# Two Helices on a Thioredoxin Surface: What Makes a Binder Fit?

## The target and its surface

Our target is a thioredoxin domain-containing protein, and the chain shown may be one domain of it. Thioredoxin folds are best known for the chemistry of disulfide bonds.

Target sequence: MKYLVTTLLFLLSTASTTIPNLEERPNLCNDDICVIQFNAGFNAANEVKWLNNLTDCSTATVDIMEDPSLPQDYKIVVVPTILILEDGAEVARFQANIMMSMEATQQEVQESIDEIIMSKF

The binder is a small protein of 93 residues.

Starting design: SHKALEILERIMDILFEELDERGEDKVLEELQKLWDKFVKDHKEPSVKDVMDFLEEVEDLFEDNDLDELVEFIRKSMKFVKHLFKDEDESDNN

Structure prediction before any mutation:
């Protein structure tokens, strides 16, 4: 038996929460599609370097140790974590492995952005 | 704190998936027992309750020589403590 049952339900119940704290940080998300890397100073060596190569989105990096409100609201538990937000609402996430290194590639994240854009049409 | 519980639930998802990928079926079963007991015993756990549970999980992984998971749990505990520092101080006082 797989042991993932109870936690999957909470992703759906909190997805409708447009996070008010983004309104207080206008420089963080400037476009309809916003890609945020959550990382920490202790994990700087594993920071995703290709974030700014992504297209059709705004990008930002948040230090979870400097700003705990966003990590709490988006339930960030491992760094780096990349969120894709559409109008402030989480529509995708890519989490690091337990060694705190991102396995998702630029291509995988960009394909997710492109799919979100294509679904609007 | 319900936010601390939600963070813990995501940590548990990561741990269950990792143990399954490694084929650590016995440890996975023991972790499930710890989790079921915790959820039954705590409807709205404090940050301290979450930290105490993570210590139990750390001990489980140490007893089974899962060093990478031990390090992950230690980092997770430091992260939770920092993230909920104000709540932890309130609950402990």
């Amino acid at each position: 038996m797989k042991y993932l049952v109870t936690t999957l339900l909470f992703l759906l119940s909190t997805a409708s929460t447009t996070i008010p704290n983004l309104e207080e940080r206008p420089n963080l998300c400037n476009d309809d599609i916003c890609v945020i890397q959550f990382n920490a100073g202790f994990n700087a060596a594993n920071e995703v370097k290709w974030l700014n190569n992504l297209t059709d989105c705004s990008t930002a990096t948040v230090d979870i140790m400097e700003d705990p409100s966003l990590p709490q609201d988006y339930k960030i538990v491992v760094v780096p974590t990349i969120l894709i937000l559409e109008d402030g609402a989480e529509v995708a996430r890519f989490q690091a492995n337990i060694m705190m290194s991102m396995e998702a590639t630029q291509q995988e994240v960009q394909e997710s952005i492109d799919e979100i854009i294509m679904s609007k049409f | 704190s319900h936010k601390a519980l939600e963070i813990l639930e995501r940590i548990m998802d990561i741990l269950f998936e990792e143990l399954d990928e490694r084929g650590e079926d016995k440890v996975l079963e023991e972790l499930q027992k710890l989790w079921d007991k915790f959820v039954k015993d705590h409807k709205e756990p404090s940050v301290k309750d979450v930290m105490d549970f993570l210590e139990e999980v750390e001990d489980l992984f140490e007893d089974n020589d899962l060093d990478e998971l031990v390090e992950f749990i230690r980092k997770s505990m430091k992260f939770v403590k920092h993230l909920f520092k104000d709540e932890d101080e309130s609950d402990n006082n």

Where do the two meet? The binder lays helix 1 and helix 4 against a largely greasy patch of the target: I64, M65, I76, V77, V78, I98, M99 and M100. Charged and polar residues, K75, Q72, D73 and R93, lie around it. So we can ask two things of any binder side chain here: does it cover grease, or does it answer a charge?

Every structure and every outcome below comes from computation; nothing has been measured at the bench. In each round, mutations are made to the incumbent, the best design so far, and are kept only if the prediction improves.

## Helix 1 and helix 4, face to face with the patch

True or false: D13N + L28I, on helices 1 and 2, would boost the binder's affinity for the target. False; predicted affinity stays level, and the incumbent stands. D13 has no steady target contact, and neither does N13. L28 packs against the target's Y3, a touch that I28 loses. Perhaps that contact carries little weight, though a paired round can't prove it.

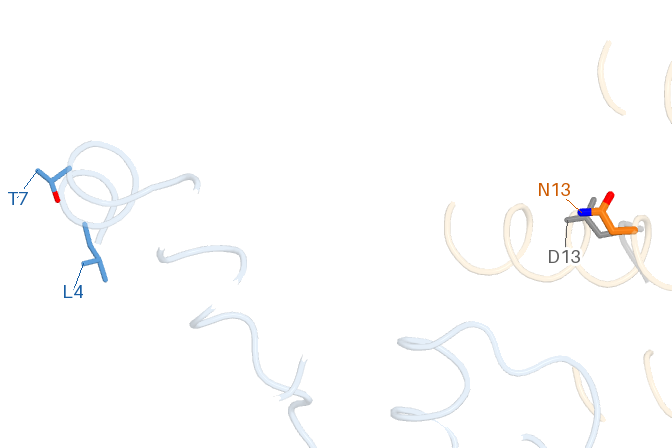
Close-up of D13N, with the old side chain in gray, the new one in orange and the target's L4 and T7 in blue. In every panel, a dashed line is a polar contact in that particular model; the text follows the consensus of the predictions, so the two can differ.

Now two neighbors on helix 4. Does L69F + F72A hurt or help binding? It hurts, by prediction, and the incumbent stays. L69 rests on the target's I98, while F72 covers both V78 and I98. The changed design settles into no reliable pose. Alanine is far smaller than phenylalanine, so lost greasy cover is a likely factor, but L69F may share the blame.

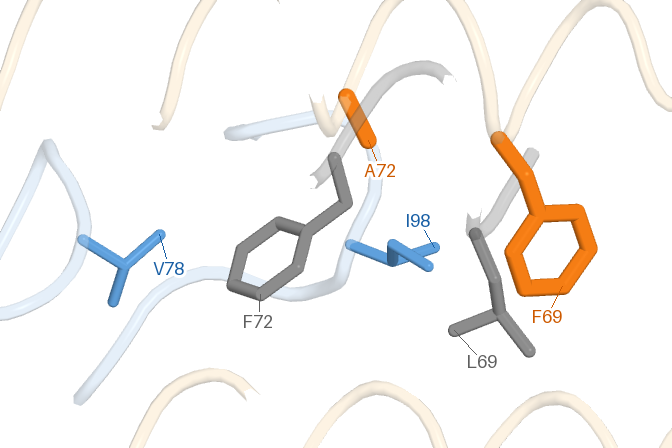
Close-up of L69F and F72A, with the target's V78 and I98.

If E6A + F79L were made, on helices 1 and 4, would binding suffer? No, it is predicted to hold steady, so nothing is carried forward. E6 forms a salt bridge with the target's K75; A6 can't, though it still touches that residue. F79 packs against I64, I76 and V77, and L79 keeps all but I76. The pose shifts too. Leucine is still greasy, which may be why so little changes.

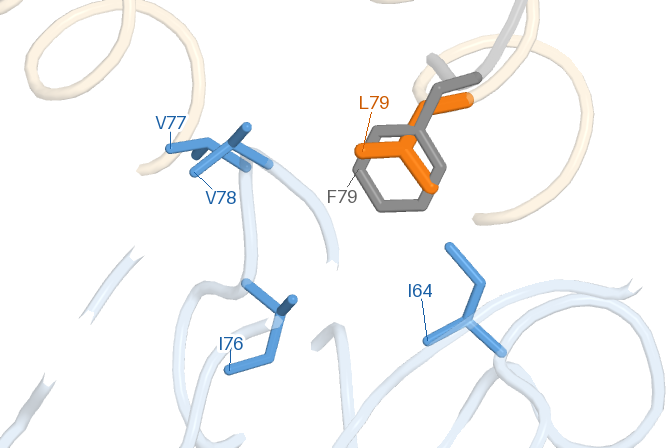
Close-up of F79L, with the target's I64, I76, V77 and V78.

Would the K3Q + E18R variant, with both changes on helix 1, bind more weakly than the incumbent, or more strongly? More weakly, the model expects, and the incumbent stays. K3 packs on the target's Q72 and pairs its charge with D73; E18 lies against I98. The variant gives no dependable pose. Glutamine is neutral and can't form K3's salt bridge, a plausible part of the loss, but E18R reverses a charge at the same time.

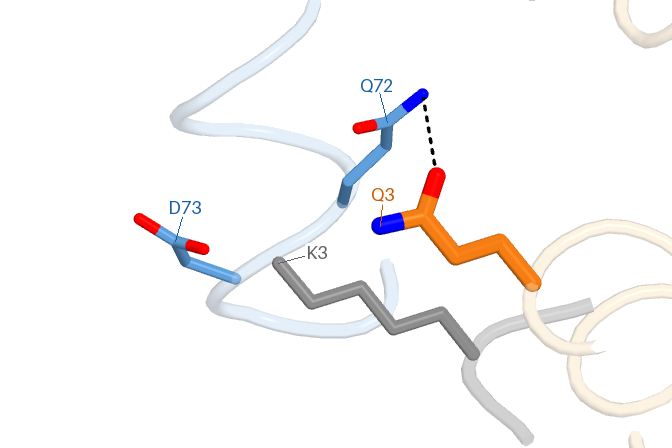
Close-up of K3Q, with the target's Q72 and D73.

If D13E + F72L were adopted, would it be worth keeping? No, predicted binding declines, and the incumbent remains. D13, on helix 1, touches nothing steadily. F72, on helix 4, is the one covering V78 and I98, and with leucine there the pose is again unreliable. Leucine is greasy but has no aromatic ring, so the patch may want that ring's breadth. D13E clouds the verdict a little.

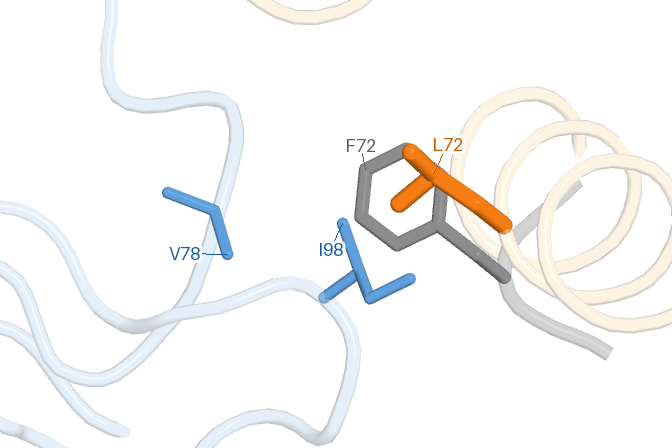
Close-up of F72L, with the target's V78 and I98.

## Positions 80 and 10

True or false: V80R, on helix 4, would boost affinity. True; predicted affinity goes up, and R80 joins the incumbent. Can the contacts tell us why? Hardly. V80 has no steady target contact, nor does R80 in this model. The pose shifts, and F84 even loses its packing on the target's Q72. The gain goes unexplained.

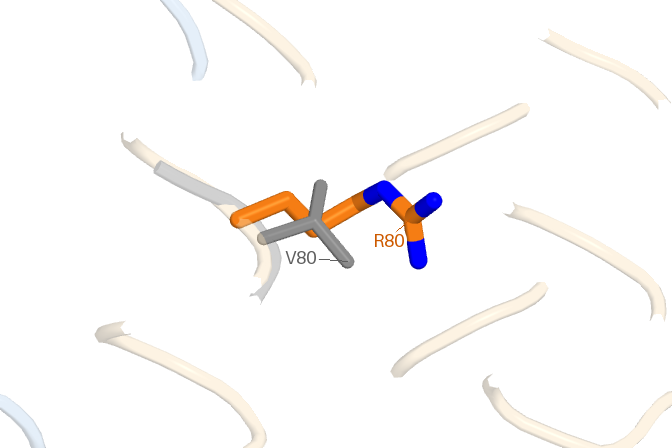
Close-up of V80R, where no target residue is close enough to be drawn.

What about R10D on helix 1: does it hurt or help? It hurts, by prediction, and R10 stays. R10 packs on the target's K75 and V77, with the like charge of R93 close by. D10 keeps only V77. Elsewhere F79 gains V78, but I7 loses V77. An acid should suit these positive neighbors, so charge doesn't explain the drop; the lost packing may.

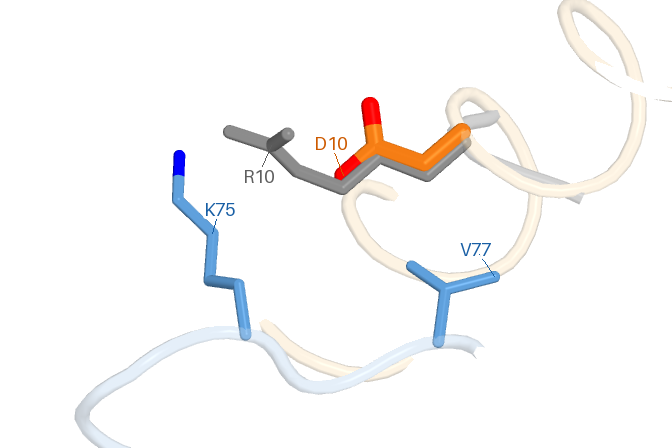
Close-up of R10D, the old binder laid onto the new pose, with the target's K75 and V77.

If R10W + L83S were made, on helices 1 and 4, would binding suffer? Yes, and the predicted loss is large; the incumbent is unchanged. R10 has the contacts we just met. L83 packs on the target's P68 and P71, and its backbone hydrogen-bonds to Q72. None of this survives in a trustworthy pose. Serine is small and polar, a poor replacement for leucine's grease, but the round doesn't separate it from the tryptophan.

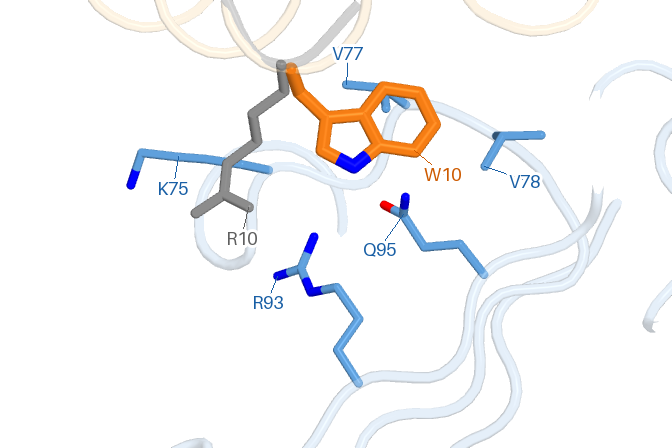
Close-up of R10W, the variant laid onto the earlier design's pose, with the target's K75, V77, V78, R93 and Q95.

Would R10W + E18N, both on helix 1, bind more weakly than the incumbent, or more strongly? Much more weakly, according to the model, so neither is kept. R10 sits over K75 and V77, E18 against I98, and the variant again has no pose to rely on. Tryptophan is bulky and uncharged, asparagine shorter and neutral. Either could be at fault.

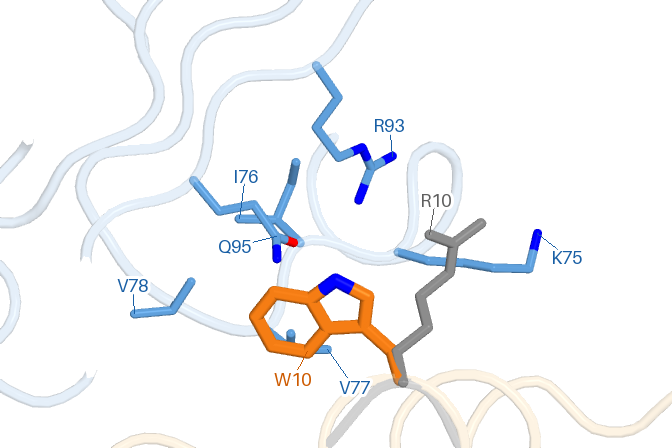
Close-up of R10W, the variant laid onto the earlier design's pose, with the target's K75, I76, V77, V78, R93 and Q95.

## Positions 79, 68, 18 and 75

If F79M were adopted on helix 4, would it be worth keeping? Yes, predicted binding improves, and M79 enters the incumbent. F79 packs on I64, I76 and V77. M79 holds I64, gives up the other two, and picks up F42 and V79. The binder's K75 and K78 also come to rest on F42. Methionine is greasy and flexible, which may help it settle among these side chains.

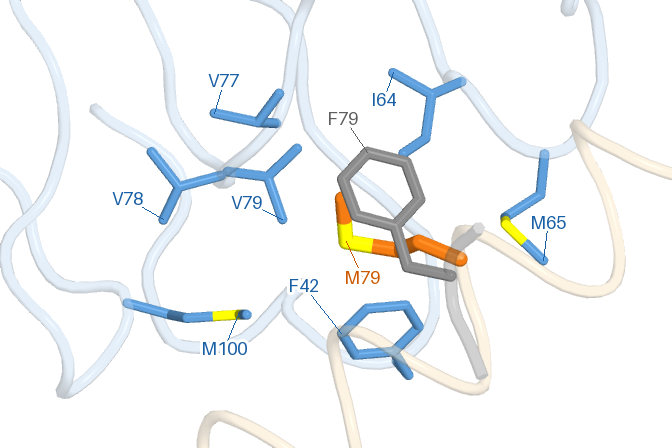
Close-up of F79M, with the target's F42, I64, M65, V77, V78, V79 and M100.

True or false: E68W + L69F, side by side on helix 4, would boost affinity. False; predicted affinity falls a long way, and the incumbent stands. E68 packs on the target's M99 and L69 on I98. With two large aromatics in their place, no believable pose emerges. Added bulk may be the trouble, but we can't say which ring matters more.

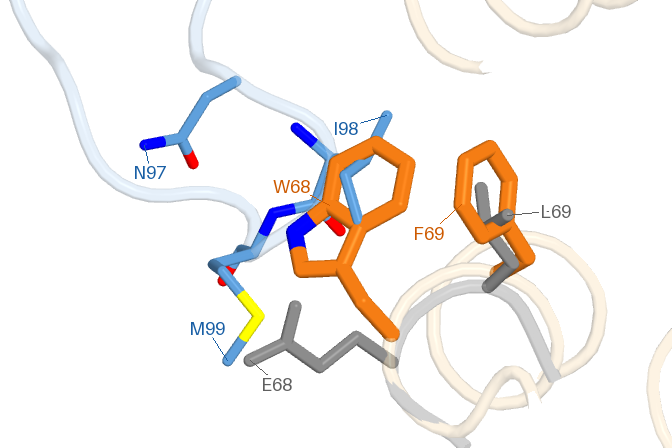
Close-up of E68W and L69F, the variant laid onto the earlier design's pose, with the target's N97, I98 and M99.

Here is a mutation by itself: E18T, on helix 1. Does it hurt or help? It hurts badly, by prediction, and E18 stays. E18 packs on the target's I98; with T18 the pose can't be trusted. Threonine is shorter and carries no charge. Either difference might matter, though we see no target partner for E18's charge.

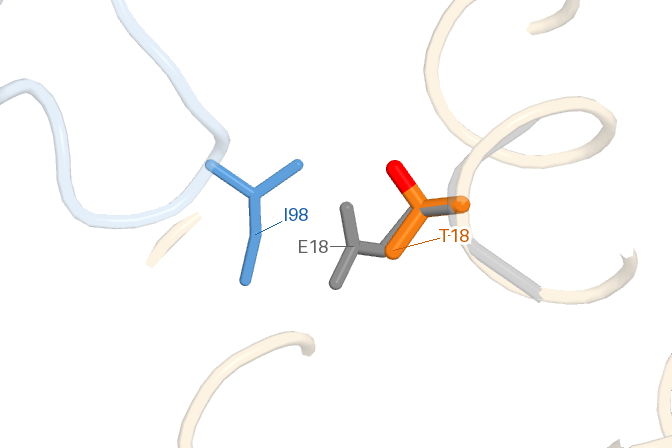
Close-up of E18T, the variant laid onto the earlier design's pose, with the target's I98.

If R22F + K75W were made, on helices 1 and 4, would binding suffer? Yes, it is predicted to weaken, and the incumbent stays. R22 only grazes the target's I98, and F22 has no steady contact. W75 keeps K75's hold on F42 and M100, yet the pose shifts: K78 loses F42, M79 loses V79, and R80 loses a side-chain hydrogen bond to the backbone of I76. Tryptophan's bulk may disturb these neighbors.

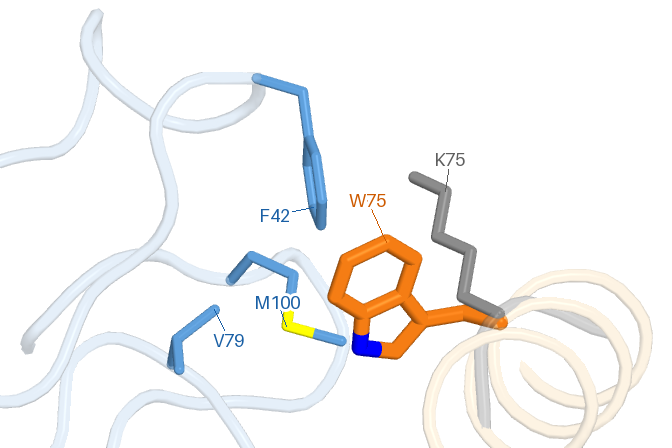
Close-up of K75W, the old binder laid onto the new pose, with the target's F42, V79 and M100.

## Positions 14, 82 and 83

Would the I14M + L83M variant, on helices 1 and 4, bind more weakly than the incumbent, or more strongly? More strongly, the model expects, and both methionines are kept. I14 makes only faint contacts; M14 packs firmly on the target's V78 and I98. L83 trades P68 and its backbone hydrogen bond to Q72 for packing on P71, Q72 and I76. K3 gains Q72, K78 gains M65, and M79 gains V78. Flexible, greasy methionine may suit this patch, but the credit is shared.

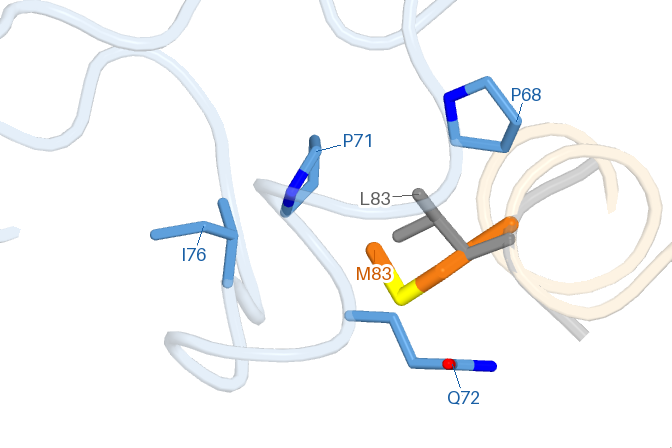
Close-up of L83M, the old binder laid onto the new pose, with the target's P68, P71, Q72 and I76.

If H82M + M83L were adopted on helix 4, would it be worth keeping? No, predicted binding declines, and the incumbent stays. H82 packs on the target's M65 and its side chain hydrogen-bonds to that residue's backbone; M82 only packs. L83 still covers P71 and Q72, and regains P68 and the backbone hydrogen bond to Q72. But K3 loses Q72, K78 loses M65, and R80 loses a hydrogen bond to the backbone of V77. Methionine's side chain is poorly suited to replacing H82's hydrogen bond, one likely cost.

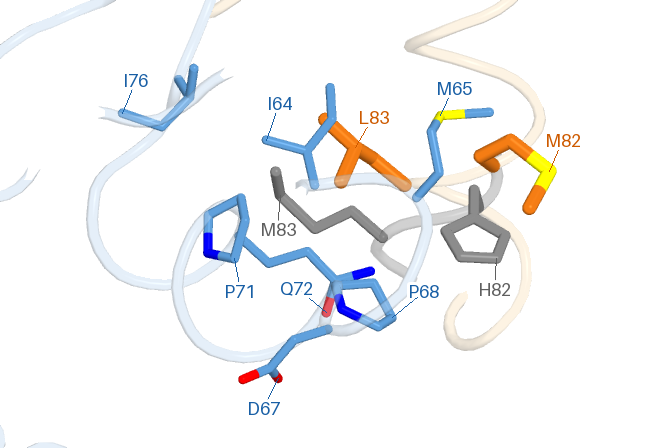
Close-up of H82M and M83L, with the target's I64, M65, D67, P68, P71, Q72 and I76.

True or false: R10D + H82N, on helices 1 and 4, would boost affinity. True; predicted affinity goes up, and both mutations join the incumbent. D10 again keeps V77 and drops K75. N82 retains both of H82's links to M65, the packing and the hydrogen bond to its backbone. The pose shifts, and M83 loses I76. Asparagine is polar like histidine, so it can fill the same role, but why the pair gains is not clear from the contacts.

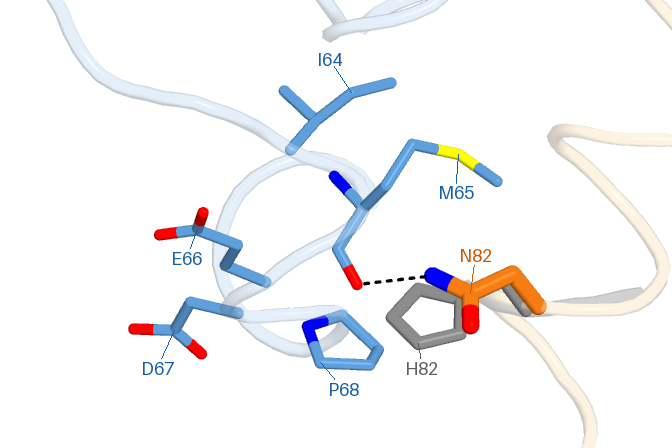
Close-up of H82N, with the target's I64, M65, E66, D67 and P68.

## Helices 2 and 3, and helix 4 again

Does D49Q, on helix 3, hurt or help? Neither, by prediction; the incumbent stays as it is. Neither D49 nor Q49 has a steady target contact, so a level result is no surprise.

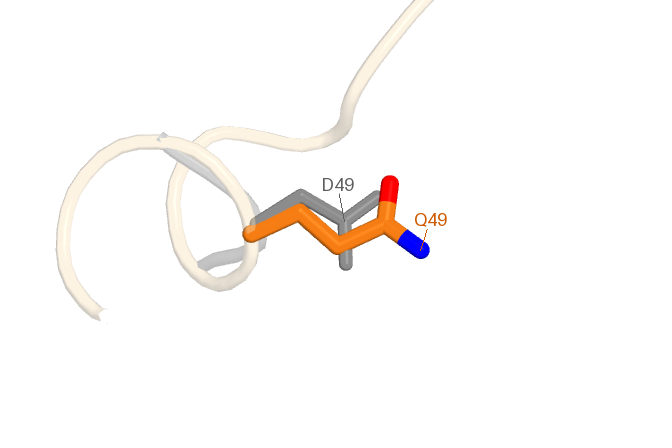
Close-up of D49Q, the old binder laid onto the new pose, where no target residue is close enough to be drawn.

If Q32K + E44N were made, on helix 2 and in a loop, would binding suffer? No, it is predicted to hold steady, and neither mutation is adopted. All four side chains, old and new, lack steady contact with the target, so altering their charge probably matters little.

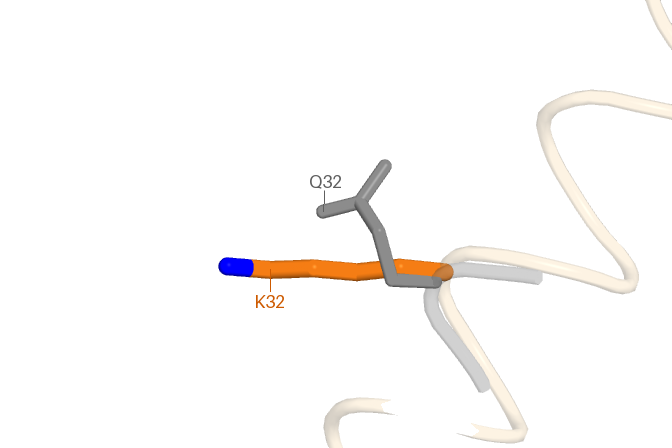
Close-up of Q32K, where no target residue is close enough to be drawn.

Would M83L alone, on helix 4, bind more weakly than the incumbent, or more strongly? More weakly, the model says, and M83 stays. M83 packs on P71 and Q72 and makes a backbone hydrogen bond to Q72; L83 keeps only the packing on Q72. I7 gains Q72 and V77, and M79 gains I76, but K78 and N82 lose their packing on M65 and F84 loses Q72. Leucine is stiffer than methionine, which may make it harder to accommodate here.

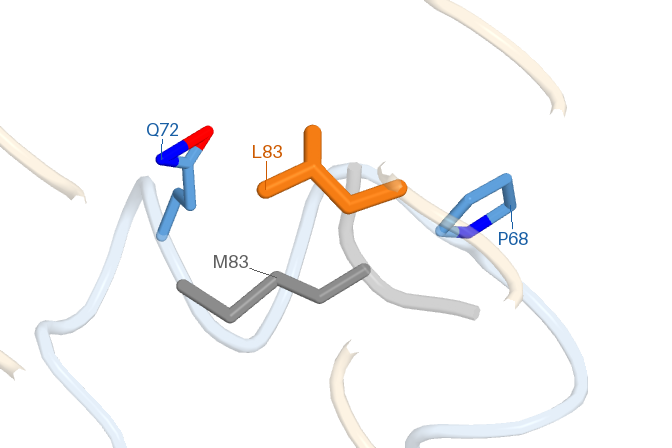
Close-up of M83L, the old binder laid onto the new pose, with the target's P68 and Q72.

The overall best is therefore the design carrying I14M, V80R, F79M, L83M, R10D and H82N, predicted to bind far better than the start.

Final design: SHKALEILEDIMDMLFEELDERGEDKVLEELQKLWDKFVKDHKEPSVKDVMDFLEEVEDLFEDNDLDELVEFIRKSMKMRKNMFKDEDESDNN

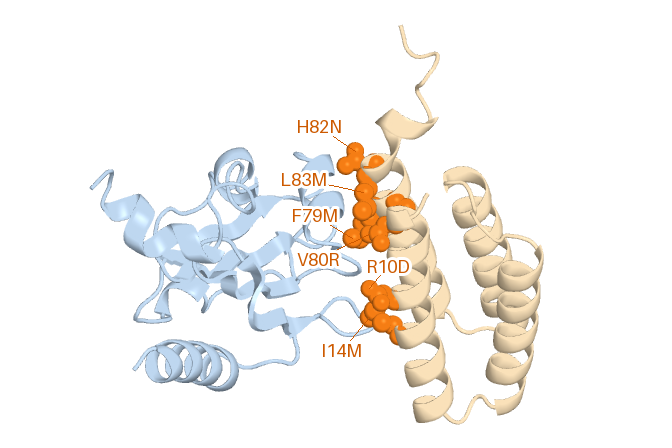
The whole final complex, target in pale blue and binder in pale orange, with the side chains that differ from the start as orange spheres.

## What this target wants from a binder

The predictions favor a greasy strip on helix 4. Position 72 seems to want phenylalanine, since alanine and leucine both lose, though each in company. Positions 79 and 83 favor methionine, and at 83 a round of its own supports it over leucine. M14 adds cover from helix 1, but its share of the credit is unproven. L69 is best left alone: phenylalanine loses there twice, never by itself.

Around the strip, polar chemistry counts. Position 82 favors a side chain that can hydrogen-bond to M65's backbone, as asparagine does. Arginine is favored at 80. Keep K3 to face D73, and E18 against I98, where threonine alone costs dearly. E6 pairs with the target's K75, but its value is uncertain. At position 10, aspartate loses alone, then wins alongside N82, so its merit seems to depend on its surroundings.

What should we avoid? Tryptophan at 10, 68 or 75, with the caution that it was never tried alone. And don't expect much from positions 32, 44 and 49, which don't steadily touch the target.